Interviewer: The target is a DUF4440 domain-containing protein from Pseudomonadota: MDELLAELTALESELHHPGRAFARPRLERLLHPEFHEVGRSGRRYAREVVIDFLASAAARPAVVASGHRLQPLADGWALLHYRSEEVAADGVRLNPALRCSLWARTGEGWQLYYHQGTPEAG

The starting design is a 65-residue minibinder: MIDIENMTREEAIEALEEHFEDEYGPAAGAAVRELIEKNPANIDLIGDYYNGDDVRALLERIKAL

Structure prediction before any mutation:
């Protein structure tokens, strides 16, 4: 449990890496072929859209994630729950969200199958 | 500050590009334009990642036009 929690937390954190274009081959390994996500607006984004965004040089705000909790579902399937905040250039914390990521173990290792971020109720 | 409600689509994209360029550098500005031009879904995705009032207003303007 704690080893898997640490492993999936590290993979999730890699996807949050701020301010740099992500290597596309690495994204293709980390995101399951069936991956999609639902953003804070309630809109669904397909894998290709998310890869294009994460691989771009478009900067993303730094993210601080906390409260990671692992929920194993079945062999090779787990939910990772956590809270996130954006950190502005001046250090102000903003845009808190509660997040859930469904991770699947495949021949490529652990791959993100689904992600959803929901604005935290104030 | 320019009135967003009177911007053309290109003016709004240029303003958004300039915002990202000022905040994150020329590569970020160019990348934002490229993302929007490649797939309109990126307009919404960028908005999900940024909570700035000006950025949100520009994205909504671009999306409406």
């Amino acid at each position: 449990m704690d080893e898997l929690l640490a492993e999936l937390t590290a993979l999730e954190s890699e996807l949050h890496h701020p301010g740099r274009a992500f290597a596309r081959p690495r994204l293709e390994r980390l995101l399951h072929p069936e991956f999609h996500e639902v953003g804070r607006s309630g809109r669904r984004y397909a894998r290709e859209v998310v890869i294009d965004f994460l691989a771009s040089a478009a900067a993303r705000p730094a993210v601080v994630a906390s409260g990671h909790r692992l929920q194993p579902l079945a062999d090779g399937w787990a939910l990772l729950h956590y809270r996130s905040e954006e950190v502005a250039a001046d250090g102000v914390r903003l845009n808190p969200a509660l997040r859930c990521s469904l991770w699947a173990r495949t021949g490529e290792g652990w791959q993100l199958y689904y992600h959803q971020g929901t604005p935290e109720a104030g | 500050m320019i009135d967003i409600e009177n911007m053309t689509r290109e003016e709004a994209i240029e303003a958004l590009e300039e915002h990202f360029e000022d905040e994150y550098g020329p590569a970020a500005g160019a990348a934002v334009r490229e993302l929007i031009e490649k797939n309109p879904a990126n307009i919404d995705l960028i908005g999900d990642y940024y909570n700035g009032d000006d950025v949100r207003a520009l994205l909504e303007r671009i999306k409406a036009l």

Where do they meet?

Designer: The binder's third helix lies against the target's Tyr45, Val49 and Phe53 and reaches the segment from Gly39 to Arg43. Its second helix covers target Asp52, Phe53 and Ser56 to Ala58, while binder Tyr24, Tyr49 and Tyr50 meet the target's loop from Ala59 to Pro61. Every structure, gain, loss and tie here is computed, not measured.

Interviewer: I need a binder at least as good as the start. Does Ala31 to Leu clear that bar?

Designer: No, it is predicted to fall short. Binder Ala31, in the second helix, rests against target Ala57 and Ala58. The variant has no reliable placement on the target, so I can only infer that leucine is too bulky there.

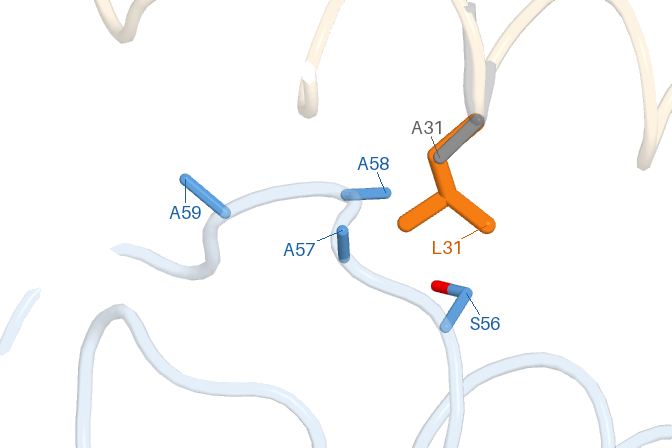
Ala31 to Leu is overlaid on the earlier pose, with the old side chain gray, the new one orange and target Ser56 to Ala59 blue. These views use one predicted model apiece and draw its polar contacts as dashes; only those that persist from model to model count as bonds in the text.

Interviewer: Is Lys38 to Tyr with Tyr50 to Phe deleterious to binding?

Designer: Yes, in the prediction. Binder Lys38 forms a salt bridge with target Asp52, and binder Tyr50 hydrogen-bonds to the backbone of target Ala59. The edits remove the charge and hydroxyl behind those interactions, but no dependable complex emerges, and either could be responsible.

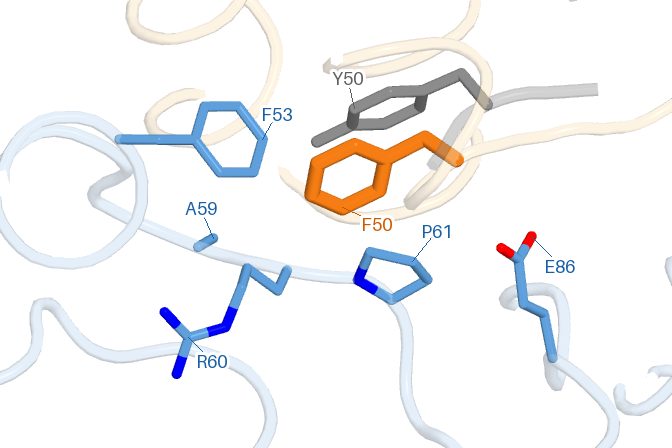
Tyr50 to Phe is shown with target Phe53, Ala59, Arg60 and Pro61.

Interviewer: Would Ala27 to Ser with Ala31 to Leu bind better or worse than the start?

Designer: Worse, as modelled. Binder Ala27, in the second helix, only grazes target Ala57, and the variant's position is uncertain. The leucine is already unfavorable alone, so all we learn about serine is that it does not rescue it.

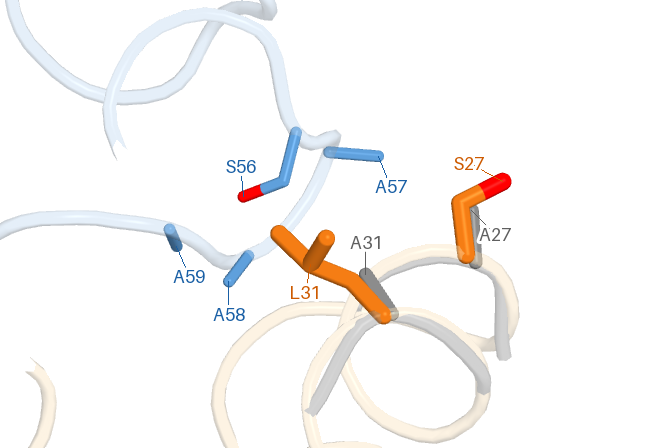
Ala27 to Ser and Ala31 to Leu are overlaid on the earlier pose beside target Ser56 to Ala59.

Interviewer: Is Lys63 to Arg at least as good as the start?

Designer: Yes, it is predicted to match it. Both side chains put a positive charge from the fourth helix near the target's Arg43, so any repulsion probably persists. The edit is not kept.

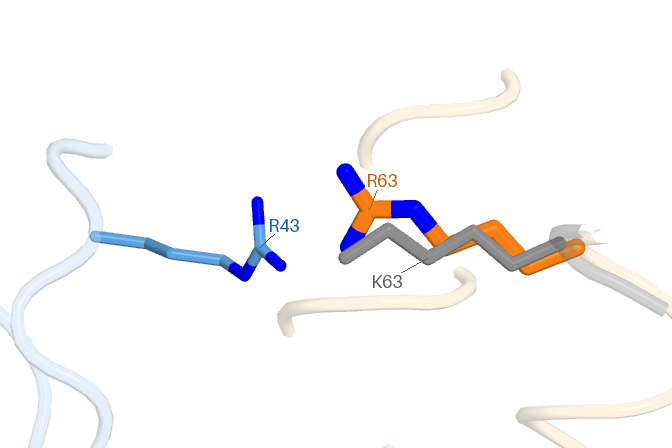
Lys63 to Arg is shown beside target Arg43.

Interviewer: Does Phe20 to Gly with Asp48 to Leu harm binding?

Designer: Yes, it is expected to. Binder Asp48 hydrogen-bonds to target Ser41 and Tyr45, which a leucine side chain cannot do. Binder Phe20 hardly reaches the target, though glycine could loosen the first helix. With no trustworthy structure for the variant, both explanations stay open.

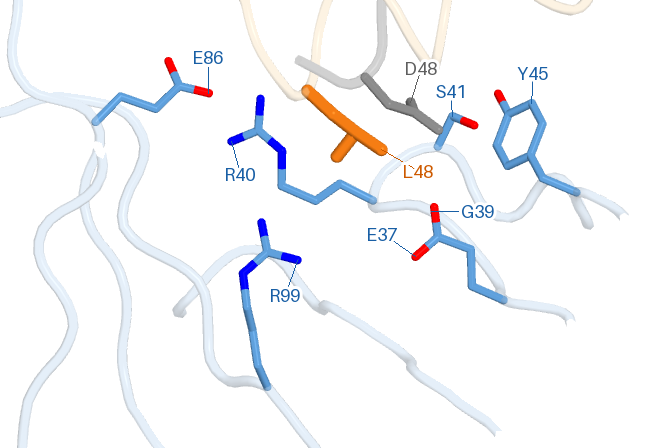
Asp48 to Leu is shown with target Gly39, Arg40, Ser41 and Tyr45.

Interviewer: Would Tyr49 to Leu with Tyr50 to Asn bind better or worse?

Designer: The prediction is worse. Binder Tyr49 lies against target Phe53 and Arg60, and binder Tyr50 against target Ala59 and Pro61. Smaller side chains plausibly cover that surface less well, although their placement is unresolved.

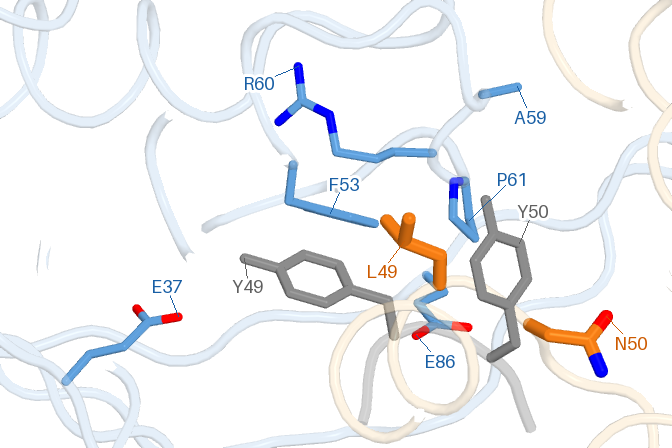
Tyr49 to Leu and Tyr50 to Asn are overlaid on the earlier pose near target Phe53, Ala59, Arg60 and Pro61.

Interviewer: Does Leu35 to Glu hold level with the start?

Designer: No, its computed binding falls short. Binder Leu35, in the second helix, nestles against target Asp52, Phe53 and Ser56. The variant finds no clear fit, perhaps because it brings a negative charge up to an aromatic ring and another acid.

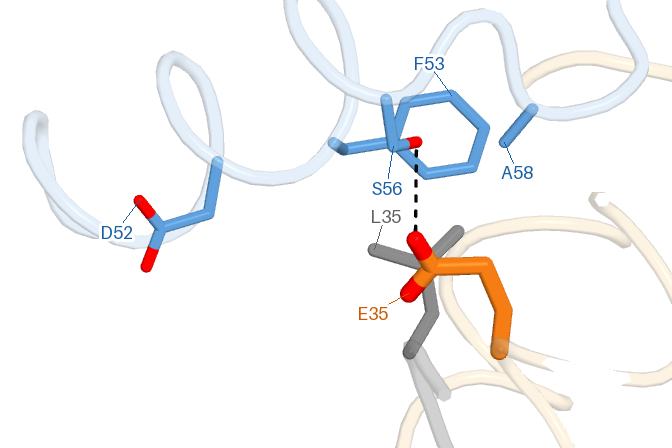
Leu35 to Glu is shown with target Asp52, Phe53 and Ser56.

Interviewer: Is Tyr24 to Ile with Leu35 to Val deleterious?

Designer: Yes, according to the prediction. Binder Tyr24, in the first helix, touches target Ala59. Isoleucine lacks its broad ring, and valine may be too short to replace leucine against target Phe53. The new contacts are uncertain, and neither edit can be singled out.

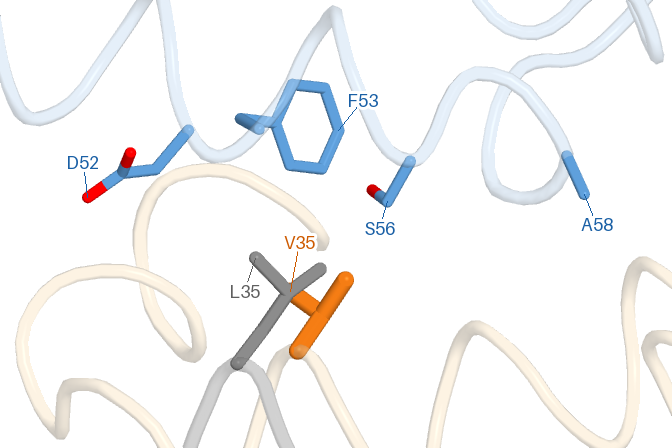
Leu35 to Val is shown with target Asp52, Phe53 and Ser56.

Interviewer: Would Ala28 to Thr bind better or worse than the start?

Designer: Far better, as predicted, and it becomes the best design so far. Binder Ala28, in the second helix, only skims target Ala57 to Ala59. Threonine settles against target Ala58 and hydrogen-bonds to the backbone of Ala59. Alanine side chains offer no polar partners, so a small residue that can engage the backbone probably suits this loop. Elsewhere, binder Tyr50 gains contact with target Phe53, while binder Ile46 leaves that ring and binder Asn51 eases off target Asn95.

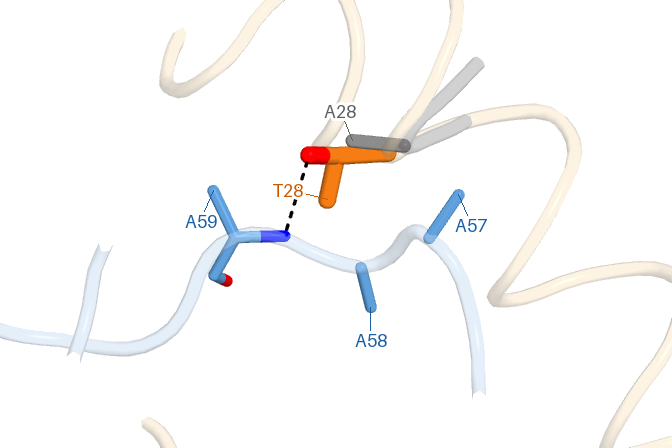
Ala28 to Thr is shown with target Ala57, Ala58 and Ala59.

Interviewer: With Thr28 carried forward, does Tyr50 to Phe alone meet the new bar?

Designer: No, it is predicted to fall below it. At this binder loop position, phenylalanine still touches target Phe53 and Pro61 and adds Arg60, but loses the hydrogen bond to the target's Ala59 backbone. That suggests the hydroxyl matters beyond the ring's packing.

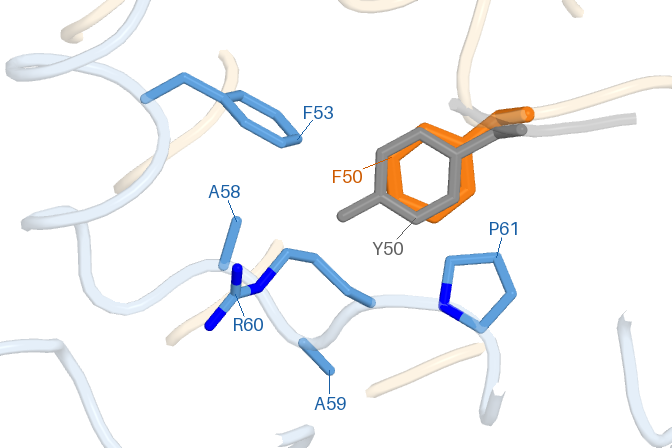
Tyr50 to Phe is shown with target Phe53 and Ala58 to Pro61.

Interviewer: Is Tyr24 to Ile with Tyr49 to Asn harmful?

Designer: Yes, the predicted loss is large. Binder Ile24 still touches target Ala59, while binder Asn49 keeps target Phe53 but loses Arg60. The binder's Thr28 also shifts its hydrogen bond from target Ala59 to Ala57, and its Tyr50 comes away from target Pro61. Together, the edits seem to disturb the fit along the whole loop.

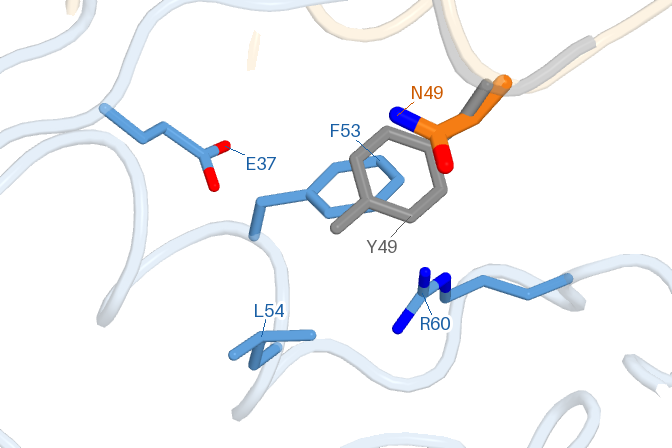
Tyr49 to Asn is shown with target Phe53, Leu54 and Arg60.

Interviewer: Would Asn42 to Trp bind better or worse than the best design so far?

Designer: Far worse, as modelled. Binder Asn42, in the third helix, just brushes target Val49 and Phe53. Tryptophan presses against both and against target Asp52, but binder Leu35 and Lys38 lose their packing with that aspartate. The large ring may gain its contacts by crowding out the second helix.

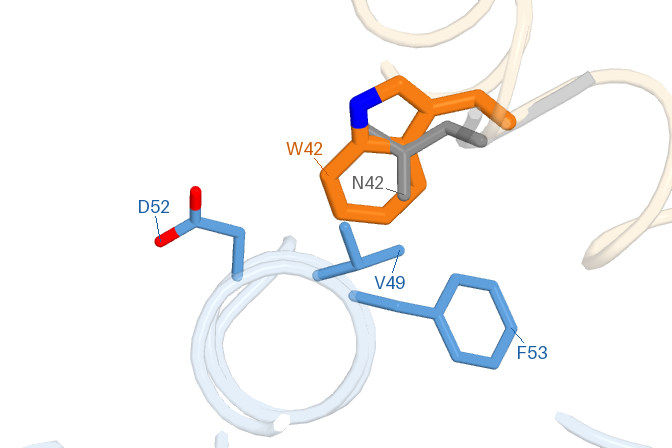
Asn42 to Trp is shown with target Val49, Asp52 and Phe53.

Interviewer: Does Leu45 to Tyr with Asp48 to Glu clear the bar?

Designer: Yes, and it is predicted to surpass it, so both third-helix edits join the best design so far. The binder's new Tyr45 keeps leucine's contacts with the target's Tyr45, Val49 and Phe53, adds Val50, and reaches Glu37 with a hydrogen bond. Tyrosine seems suited to this hydrophobic patch with an acidic edge.

Binder Glu48 retains the hydrogen bonds to target Ser41 and Tyr45 and adds backbone hydrogen bonding with target Arg40. Binder Tyr49 also gains target Pro61, while binder Ala41 loosens from target Val49. The edits arrive together, so neither gets sole credit.

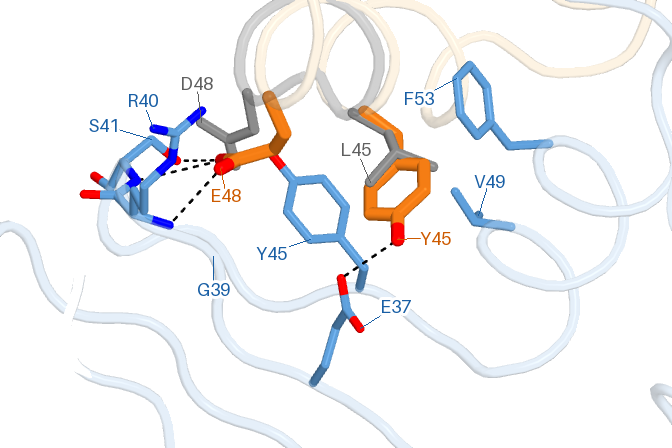
Leu45 to Tyr and Asp48 to Glu are shown with target Glu37, Arg40, Ser41, Tyr45, Val49 and Phe53.

Interviewer: Is Ala41 to Glu deleterious on that background?

Designer: No, it is predicted to be neutral, and it is not kept. Glutamate, in the third helix, turns a glancing touch on target Val49 into fuller contact. Valine offers nothing to pair with its charge, which may limit any benefit.

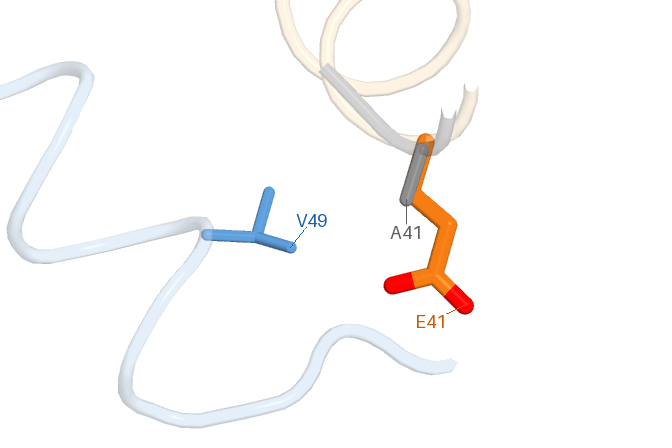
Ala41 to Glu is shown beside target Val49.

Interviewer: Would Ala41 to Met with Tyr45 to Arg bind better or worse?

Designer: Far worse, in the prediction. Binder Met41 scarcely meets target Arg44 and Val49. Binder Arg45 forms a salt bridge with target Glu37 but loses the ring's packing against that residue and target Val50. Charge pairing may be a poor substitute for an aromatic surface here, though methionine could contribute to the loss.

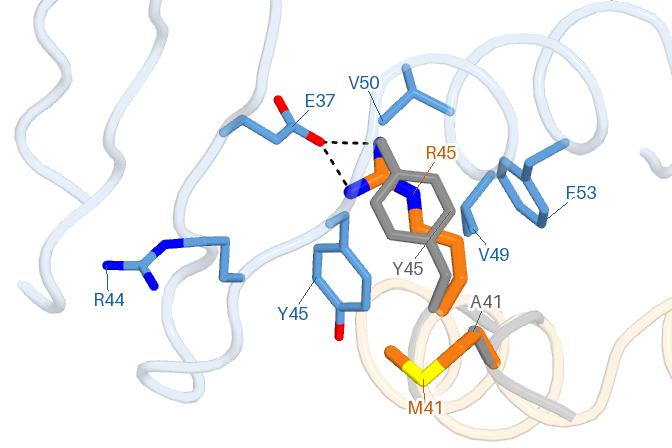
Ala41 to Met and Tyr45 to Arg are shown with target Glu37, Arg44, Tyr45, Val49, Val50 and Phe53.

Interviewer: Is Asn51 to Pro with Gly52 to Val at least as good as the best design so far?

Designer: Yes, it is a predicted match, though not carried forward. Both sit in a binder loop at the interface's edge, which probably explains the tolerance. Proline only grazes target Asn95, and position 52 has no lasting contact either way. Binder Tyr49 loses target Pro61 without evident cost.

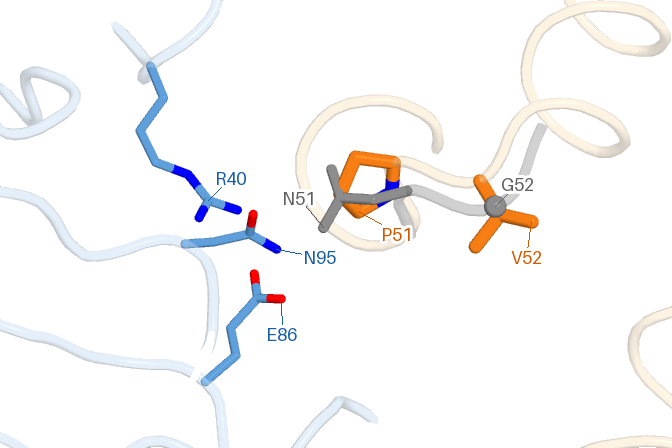
Asn51 to Pro and Gly52 to Val are shown with target Arg40, Glu86 and Asn95.

Interviewer: Does Tyr45 to Val hurt binding?

Designer: Yes, the computed drop is large. Valine still touches the target's Tyr45, Val49 and Phe53, but no longer reaches Val50 or Glu37. Binder Asp44 also loses its packing against target Tyr45, and binder Tyr49 against target Pro61. This single edit suggests that tyrosine's reach matters, without separating ring from hydroxyl.

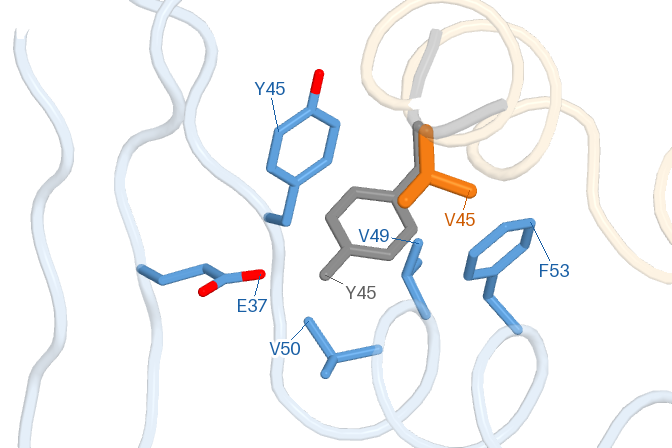
Tyr45 to Val is shown with target Glu37, Tyr45, Val49, Val50 and Phe53.

Interviewer: Would Asp44 to Ser with Glu60 to Lys bind better or worse?

Designer: Neither; predicted binding is about the same, and the edits are not kept. Serine, in the third helix, gives up the salt bridge to target Arg43 but preserves the packing and backbone hydrogen bond with target Tyr45. Lysine, in the fourth helix, loses a faint touch on that same arginine. The salt bridge appears dispensable, at least in this pairing.

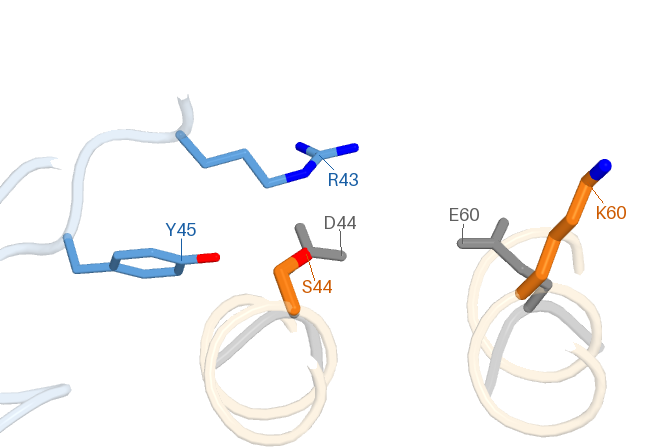
Asp44 to Ser and Glu60 to Lys are shown with target Arg43 and Tyr45.

Interviewer: Which design comes out best overall?

Designer: The one carrying Ala28 to Thr, Leu45 to Tyr and Asp48 to Glu. It is predicted to bind far better than the start, with a confidently modelled interface.

Its sequence is: MIDIENMTREEAIEALEEHFEDEYGPATGAAVRELIEKNPANIDYIGEYYNGDDVRALLERIKAL

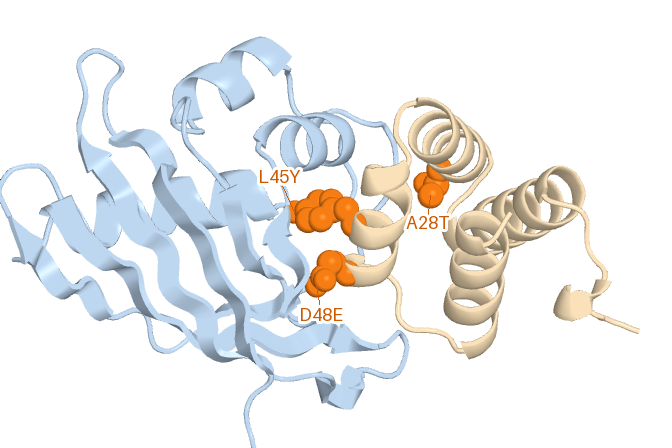
The final complex is shown with the target pale blue, the binder pale orange and the side chains that differ from the start as orange spheres.

Interviewer: What does this target want from a binder?

Designer: The predictions favor hydrophobic packing around target Phe53, bordered by hydrogen bonds. On one side, binder Thr28 and Tyr50 offer hydroxyls to the backbone of target Ala59. On the other, binder Tyr45 spans the hydrophobic patch to target Glu37, alongside an acidic side chain at binder position 48 that engages target Arg40, Ser41 and Tyr45. They also favor keeping the binder's small Ala31 and hydrophobic Leu35, and probably its aromatic Tyr49, although that evidence comes only from paired edits.

They disfavor leucine at binder position 31, tryptophan at 42, glutamate at 35, valine at 45 and loss of the hydroxyl at 50. An added contact or salt bridge is no guarantee of better predicted binding, especially when it comes at the expense of existing packing.